User: What chemical problem does this site on a bacterial baseplate protein pose for a nanobody?

Advisor: The site mixes exposed aliphatic and aromatic side chains with acidic groups and backbone atoms. A binder has to cover the greasy parts without leaving the polar ones short of hydrogen-bond partners. All the structures here, and every gain, loss or tie, come from computation rather than measurement.

User: Here are the sequences, each numbered sequentially rather than by an antibody scheme.

Target: MPEDEKPPVDEEPPEQLEDEQSEDEEPPENKEIATAVGEQSVKESILIILGTAKGERVMRPNFGCGLNELVFAPNDTTTAAMATEYVTTALQTWEPRIKLEEVNANPDSRESNLLNIDINYSIIATNTKRNLVYPFYLV

Starting nanobody: QVQLVESGGGLVQAGGSLRLSCAASGSDYVFLLMGWYRQAPGKQRELVAAITNGGRTKYADSVKGRFTLSRDNAKNTVYLQMNSLKPEDTAVYYCNVYDYRQYWGQGTQVTVSS

This is the structural model for those sequences.
């Protein structure tokens, strides 16, 4: 997929585009640029999925994540476990370009209302490992 | 870049009403949480009310039954209807919106005279 040249620009601004191989299989510089755009596209999709409440999109009512159900919960180990499950479920369902390696949610040691969700994933097409920390603020 | 435009503050007599508005621009997505905090001189900032993108609300105990929070997701705007205002409601009210980053308004003064 990533080897052939870019198709028209996606509606997601920095996304798509992606990744790598023979070509015209791209000169190495073009391949690296395409890989970087595709990885950014995956990161942005993750942020959209986690920030979207289920039912928010009329045409895809199951799309999104259950994290919004926790926004008024106390910042404790039960909430962290629920956040881990909601994130895992959402990304396994809605982001097929990754293999989800690990999700850990931990209350921040300094900000009492911050739950840090550490997401480790691999991009399947390139077998590239990535990490994203999603700051989830409780009210 | 997200910008917040607050309106509706001012001076009102005890028992009166005000309606605060905060419109968020510069975002293509509905915010997870929108709401209001307030800070009186010499006091810590406190939550007044918050509403999720699904419509669930939380109110400070001191305003329950008097204040009503609502949001219009199509306009990315949150509204605080403040009824039966008391002098102790006097404060600067700050709009707050959140997805994975927090954004704060500049604050609007509400003064309730006795």
């Amino acid at each position: 997929m990533p080897e052939d040249e870019k198709p028209p620009v996606d509606e997601e601004p920095p996304e798509q585009l992606e990744d790598e191989q023979s070509e015209d299989e791209e000169p190495p510089e073009n391949k690296e640029i395409a890989t970087a755009v595709g990885e950014q596209s995956v990161k942005e999709s993750i942020l959209i999925i986690l920030g979207t409440a289920k039912g928010e999109r009329v045409m895809r009512p199951n799309f999104g994540c259950g994290l919004n159900e926790l926004v008024f919960a106390p910042n404790d180990t039960t909430t962290a476990a629920m956040a881990t499950e909601y994130v895992t479920t959402a990304l396994q369902t809605w982001e097929p370009r990754i293999k989800l390696e690990e999700v850990n949610a931990n209350p921040d040691s300094r900000e009492s209302n911050l739950l840090n969700i550490d997401i480790n994933y691999s991009i399947i097409a390139t077998n590239t490992k990535r990490n994203l920390v999603y700051p989830f603020y409780l009210v | 870049q997200v910008q917040l435009v607050e309106s509706g503050g001012g001076l009102v007599q005890a028992g009166g009403s005000l309606r605060l508005s905060c419109a968020a621009s510069g975002s293509d997505y509905v915010f997870l949480l929108m709401g209001w905090y307030r800070q009186a001189p010499g006091k810590q900032r406190e939550l007044v009310a918050a509403i999720t993108n699904g419509g669930r609300t939380k109110y400070a105990d001191s305003v329950k039954g008097r204040f009503t929070l609502s949001r219009d997701n199509a306009k990315n705007t949150v509204y605080l209807q403040m009824n039966s205002l008391k002098p102790e409601d006097t404060a600067v009210y700050y709009c707050n919106v959140y997805d994975y980053r927090q954004y704060w308004g500049q604050g609007t003064q509400v003064t309730v005279s006795s």

What happens with Y29L, R56P and Y100M together?

Advisor: This candidate scores below the starting design. Originally, the binder's Y29 in CDR1 touches target I48, R56 in CDR2 meets F72 and hydrogen-bonds to the N68 backbone, and Y100 in CDR3 rests on L47 and Y134. The mutations remove two rings and a hydrogen-bond donor, but the new pose is uncertain and none can be blamed individually.

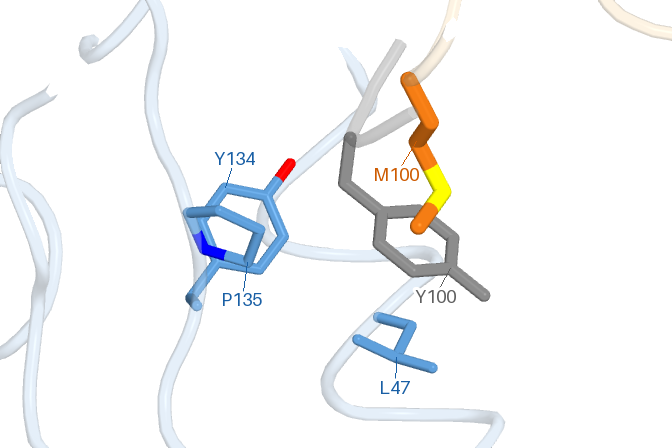
Y100M near target L47, Y134 and P135, with the old side chain gray, the new one orange and target residues blue. These views use one predicted model apiece and draw its polar contacts as dashes; the text counts only contacts that most of the models share.

User: What about T52K, R56H and K58R, all in CDR2?

Advisor: Predicted affinity is lower. All three original residues touch target F72, and K58 also contacts V139 and hydrogen-bonds to its backbone. Larger, charged side chains at 52 and 58 may crowd this hydrophobic patch, though no reliable pose emerges to show it.

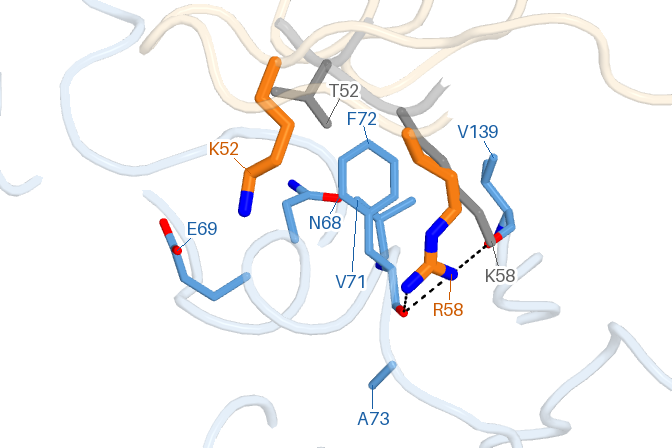
K58R and T52K near target N68, V71, F72 and V139.

User: And N53I alone?

Advisor: The predicted effect is negative. N53 in CDR2 hydrogen-bonds to target E56, which an isoleucine side chain cannot do. That is a plausible cause, although the candidate's placement is unresolved.

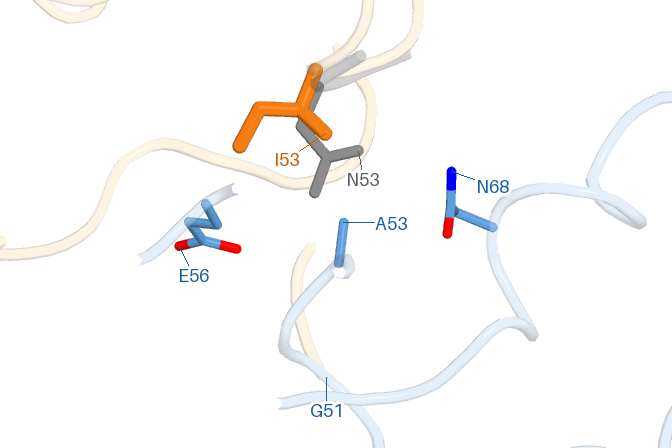
N53I near target G51, A53, E56 and N68.

User: How do A50L, Y98F and Y100M fare?

Advisor: They score far below the starting design, with no trustworthy pose. A50 in CDR2 sits against target F72, while Y98 in CDR3 touches F136 and Y137 and hydrogen-bonds to the backbone of P135 and Y137. The candidate adds bulk at 50, removes the hydroxyl at 98 and drops the ring at 100, so the cause is ambiguous.

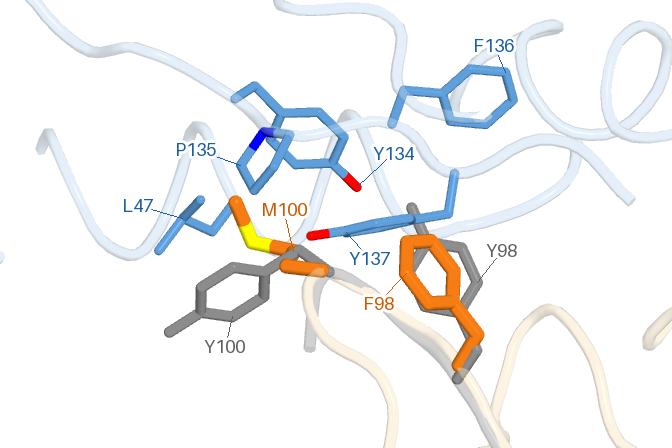
Y98F and Y100M near target L47 and Y134 through Y137, with the candidate laid onto the earlier pose.

User: What does A50L do by itself?

Advisor: Predicted binding is greatly reduced. Alanine's methyl group already reaches target F72, so leucine probably lacks room, though its pose is uncertain. This mutation could account for the previous loss, which therefore says little about Y98F or Y100M.

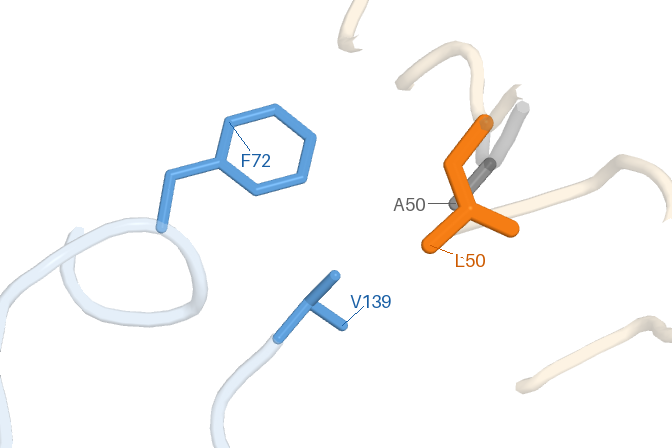
A50L near target F72 and V139.

User: What about N53Y?

Advisor: It scores below the starting design and has no dependable pose. Tyrosine can hydrogen-bond, but its hydroxyl lies much farther out than asparagine's amide. Taken with N53I, this suggests that target E56 needs a polar partner of the right length.

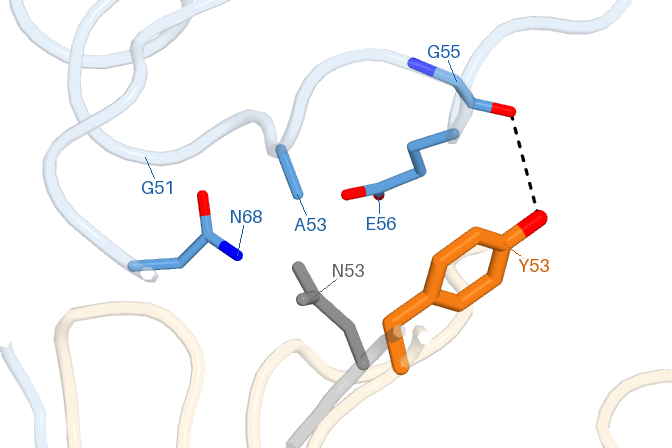
N53Y near target G51, A53, G55, E56 and N68.

User: And L32F in CDR1?

Advisor: Predicted binding is essentially unchanged, so the starting design stays. L32 touches target N68; phenylalanine adds A53, E56 and V71, plus a hydrogen bond from its backbone to E56. The binder shifts, bringing Y100 against G51, but L33 loses V71 and V139, and Y98 loses its bond to P135. The gains and losses appear to cancel.

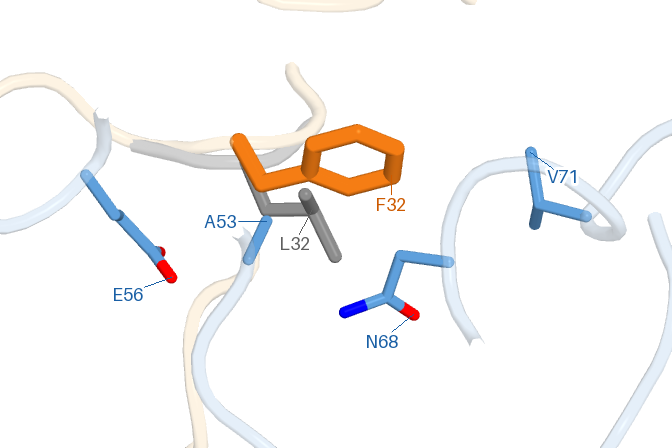
L32F near target A53, E56, N68 and V71, with the old binder laid onto the new pose.

User: What does Q102I do in CDR3?

Advisor: Predicted affinity is higher, and this candidate becomes the running best. Glutamine only grazes target Y137, whereas isoleucine settles against it. A branched hydrocarbon probably covers that aromatic side chain better than a flexible amide does.

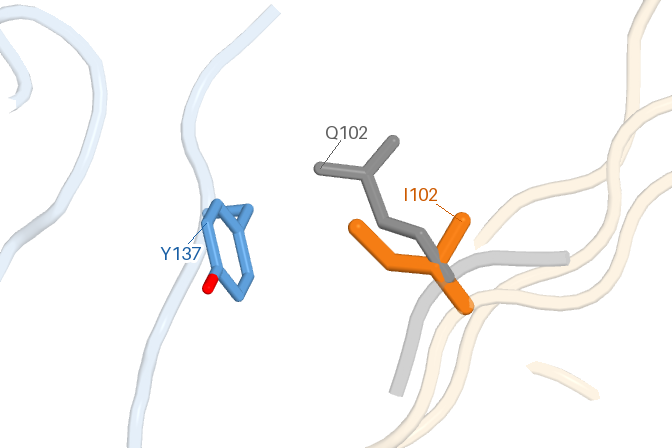
Q102I beside target Y137.

User: With I102 in place, what about Y98W?

Advisor: It scores below the running best. Tryptophan still touches target Y137, but loses F136 and the hydrogen bonds to the P135 and Y137 backbone. Binder N53 gains some packing with E56, apparently too little to compensate. Tyrosine's shape and hydroxyl seem better matched to this strand.

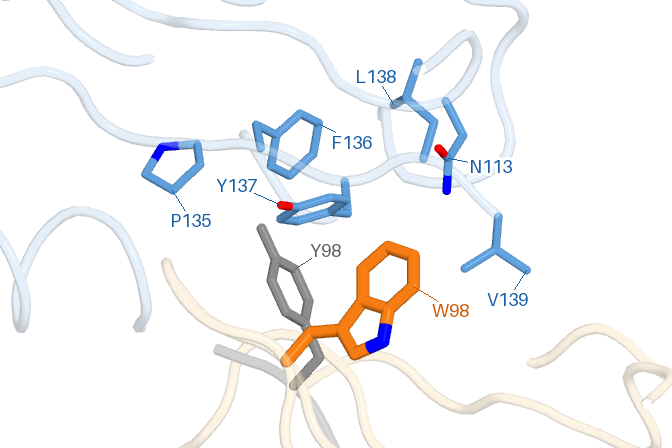
Y98W near target N113 and P135 through V139.

User: And V30P in CDR1?

Advisor: The predicted effect is strongly positive, making this the running best. Valine touches target E56, whereas proline lies against I48, G51 and T52, around the end of a helix. Binder Y29 now also reaches E44 and L47, and N53 fits against E56, although Y98 loses its bond to the Y137 backbone. Proline restricts the backbone, so it may hold CDR1 in a shape that complements the helix.

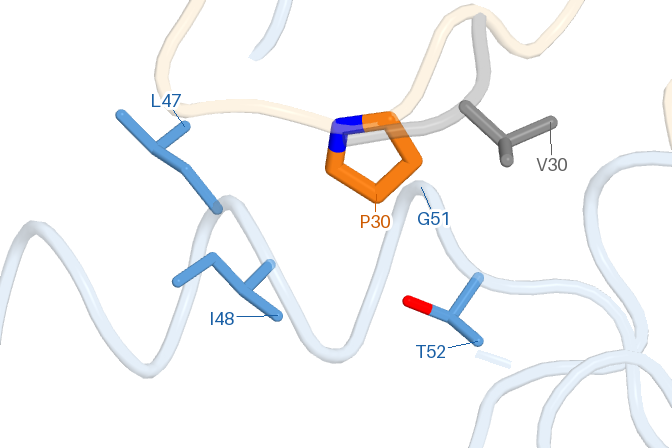
V30P near target L47, I48, G51 and T52, with the old binder laid onto the new pose.

User: What happens with Y29K, P30K and T52I?

Advisor: Predicted affinity is far lower. In the running best, Y29 and P30 cover the target around L47 and I48, and binder T52 touches V71 and F72. Two flexible, charged lysines seem a poor substitute on a largely nonpolar surface, even with E44 nearby. However, the pose is uncertain and T52I may contribute.

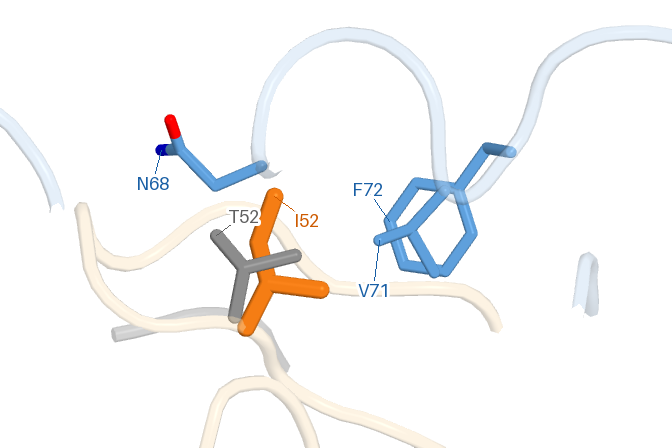
T52I near target N68, V71 and F72.

User: And N53G, T57P and Y100S?

Advisor: The candidate scores far below the running best and cannot be placed reliably. N53 now hydrogen-bonds to target E56 and the G51 backbone and touches A53; glycine has no side chain to do so. Serine is likely too short to span L47 and Y134, and proline could distort CDR2 where T57 brushes F72. Their shares cannot be separated.

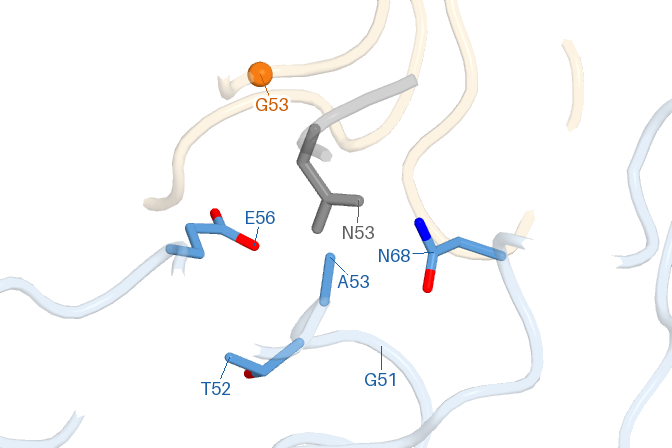
N53G near target G51, T52, A53, E56 and N68.

User: What about Y100F alone?

Advisor: Predicted binding is sharply reduced. Phenylalanine lacks only the hydroxyl, keeps the contacts with target L47 and Y134, and adds one with L17. These contacts do not explain the loss.

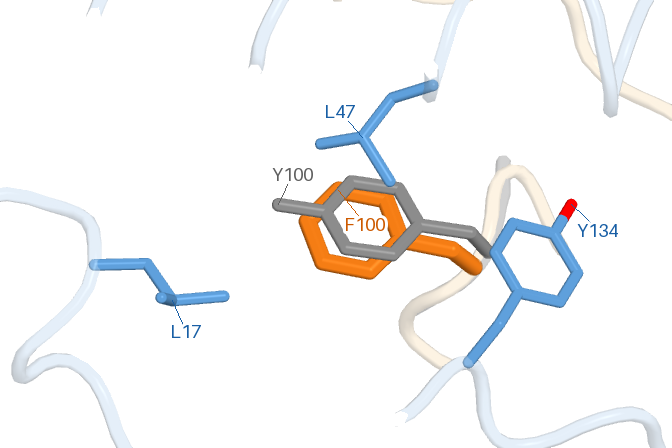
Y100F near target L17, L47 and Y134, with the old binder laid onto the new pose.

User: How does L32W fare?

Advisor: Its predicted effect is strongly negative. Leucine touches target G51 and N68; tryptophan keeps N68 but trades G51 for F136. The binder shifts, and Y29 loses E44, L47 and I48. As with phenylalanine earlier, extra bulk seems to reposition the binder, here pulling CDR1 off the helix.

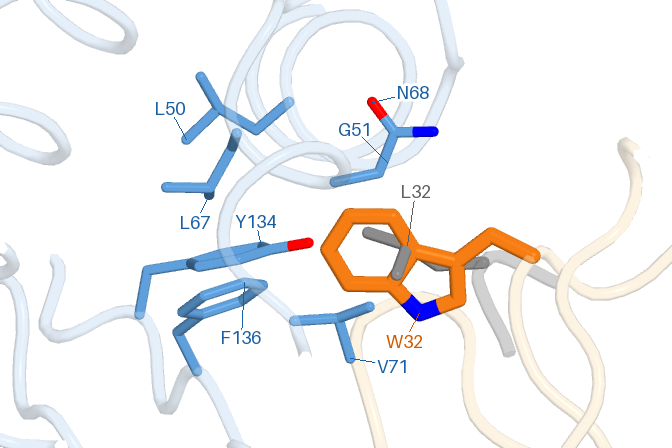
L32W near target L50, G51, N68, V71 and F136.

User: And T52G?

Advisor: Predicted affinity is much lower. Threonine nestles against target V71 and F72, while glycine hardly reaches F72. Binder L32 picks up F136, but N53 loses its packing with E56. Removing the side chain probably leaves a gap and loosens CDR2.

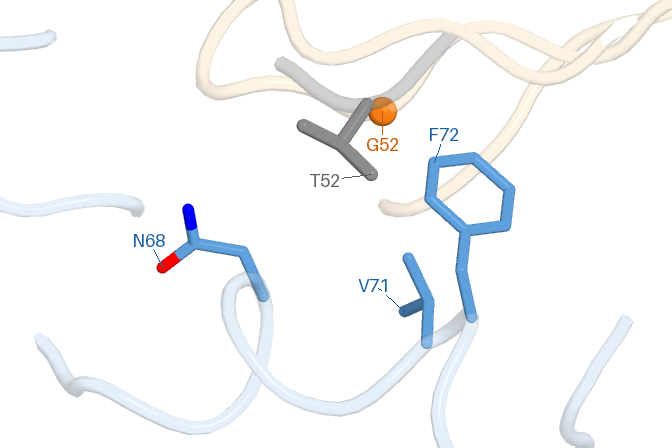
T52G near target N68, V71 and F72.

User: What about D28T, R56S and Y100F together?

Advisor: Predicted binding is improved, and all three carry forward into the running best. Position 28 in CDR1 only skims target I48 with either residue. R56, by now hydrogen-bonded to the E69 backbone, gives way to a serine that rests on F72, and F100 keeps L47 and Y134. Since Y100F alone scores far lower, its effect seems to depend on context, but no single mutation can take the credit.

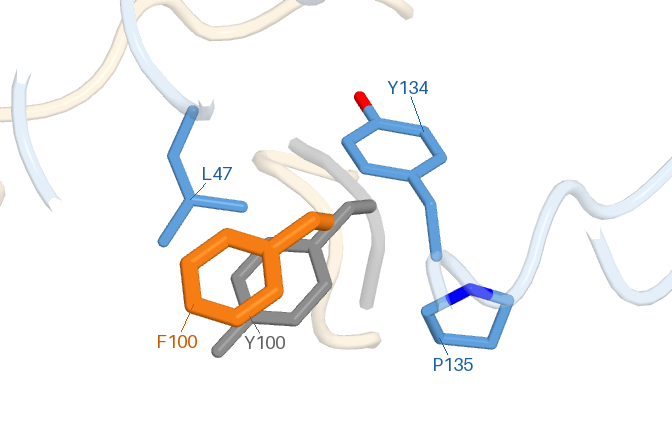
Y100F near target L47, Y134 and P135.

User: And F100L from there?

Advisor: It scores below the running best. Leucine still touches target L47 and Y134, while binder L32 swaps G51 for F136. The contacts offer no clear cause, though a flat ring may fill this space better.

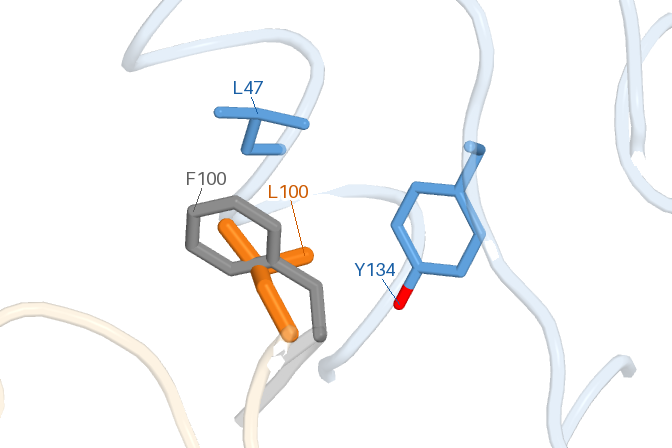
F100L near target L47 and Y134.

User: Which design comes out best overall?

Advisor: The one carrying D28T, V30P, R56S, Y100F and Q102I. It scores far above the starting design, and its interface is predicted with confidence.

Final nanobody: QVQLVESGGGLVQAGGSLRLSCAASGSTYPFLLMGWYRQAPGKQRELVAAITNGGSTKYADSVKGRFTLSRDNAKNTVYLQMNSLKPEDTAVYYCNVYDFRIYWGQGTQVTVSS

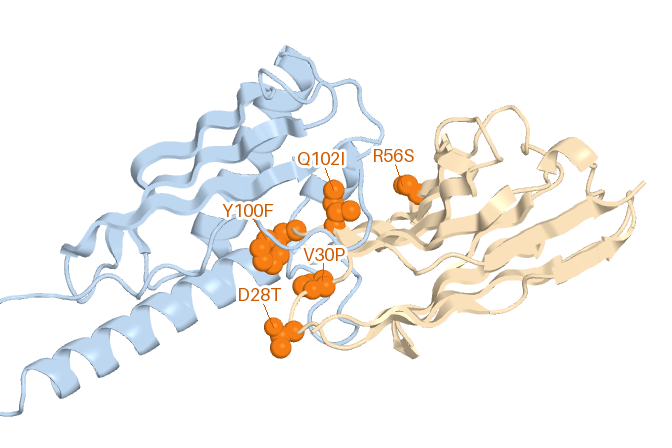
The whole final complex, with the target pale blue, the binder pale orange and side chains that differ from the start as orange spheres.

User: What does this target want from a binder?

Advisor: The predictions favor close coverage of three patches. Along the target's E44 to T52 stretch, they favor proline at binder position 30, with Y29 alongside and a moderately sized leucine at 32.

Around target V71, F72 and V139, they favor compact side chains: alanine at 50 and threonine at 52. Binder L33, L47, S56 and K58 complete that patch, though none is tested alone. Nearby, asparagine at 53 supplies the hydrogen bonds to target E56 and G51.

Along target Y134 to Y137, they favor tyrosine at 98 to reach the backbone, isoleucine at 102 to cover Y137, and an aromatic ring at 100, where the choice of tyrosine or phenylalanine depends on the other mutations.

They disfavor extra bulk at 50, tryptophan at 32 or 98, glycine at 52 and large replacements at 53. Added contacts are not enough if they come at the expense of the fit elsewhere.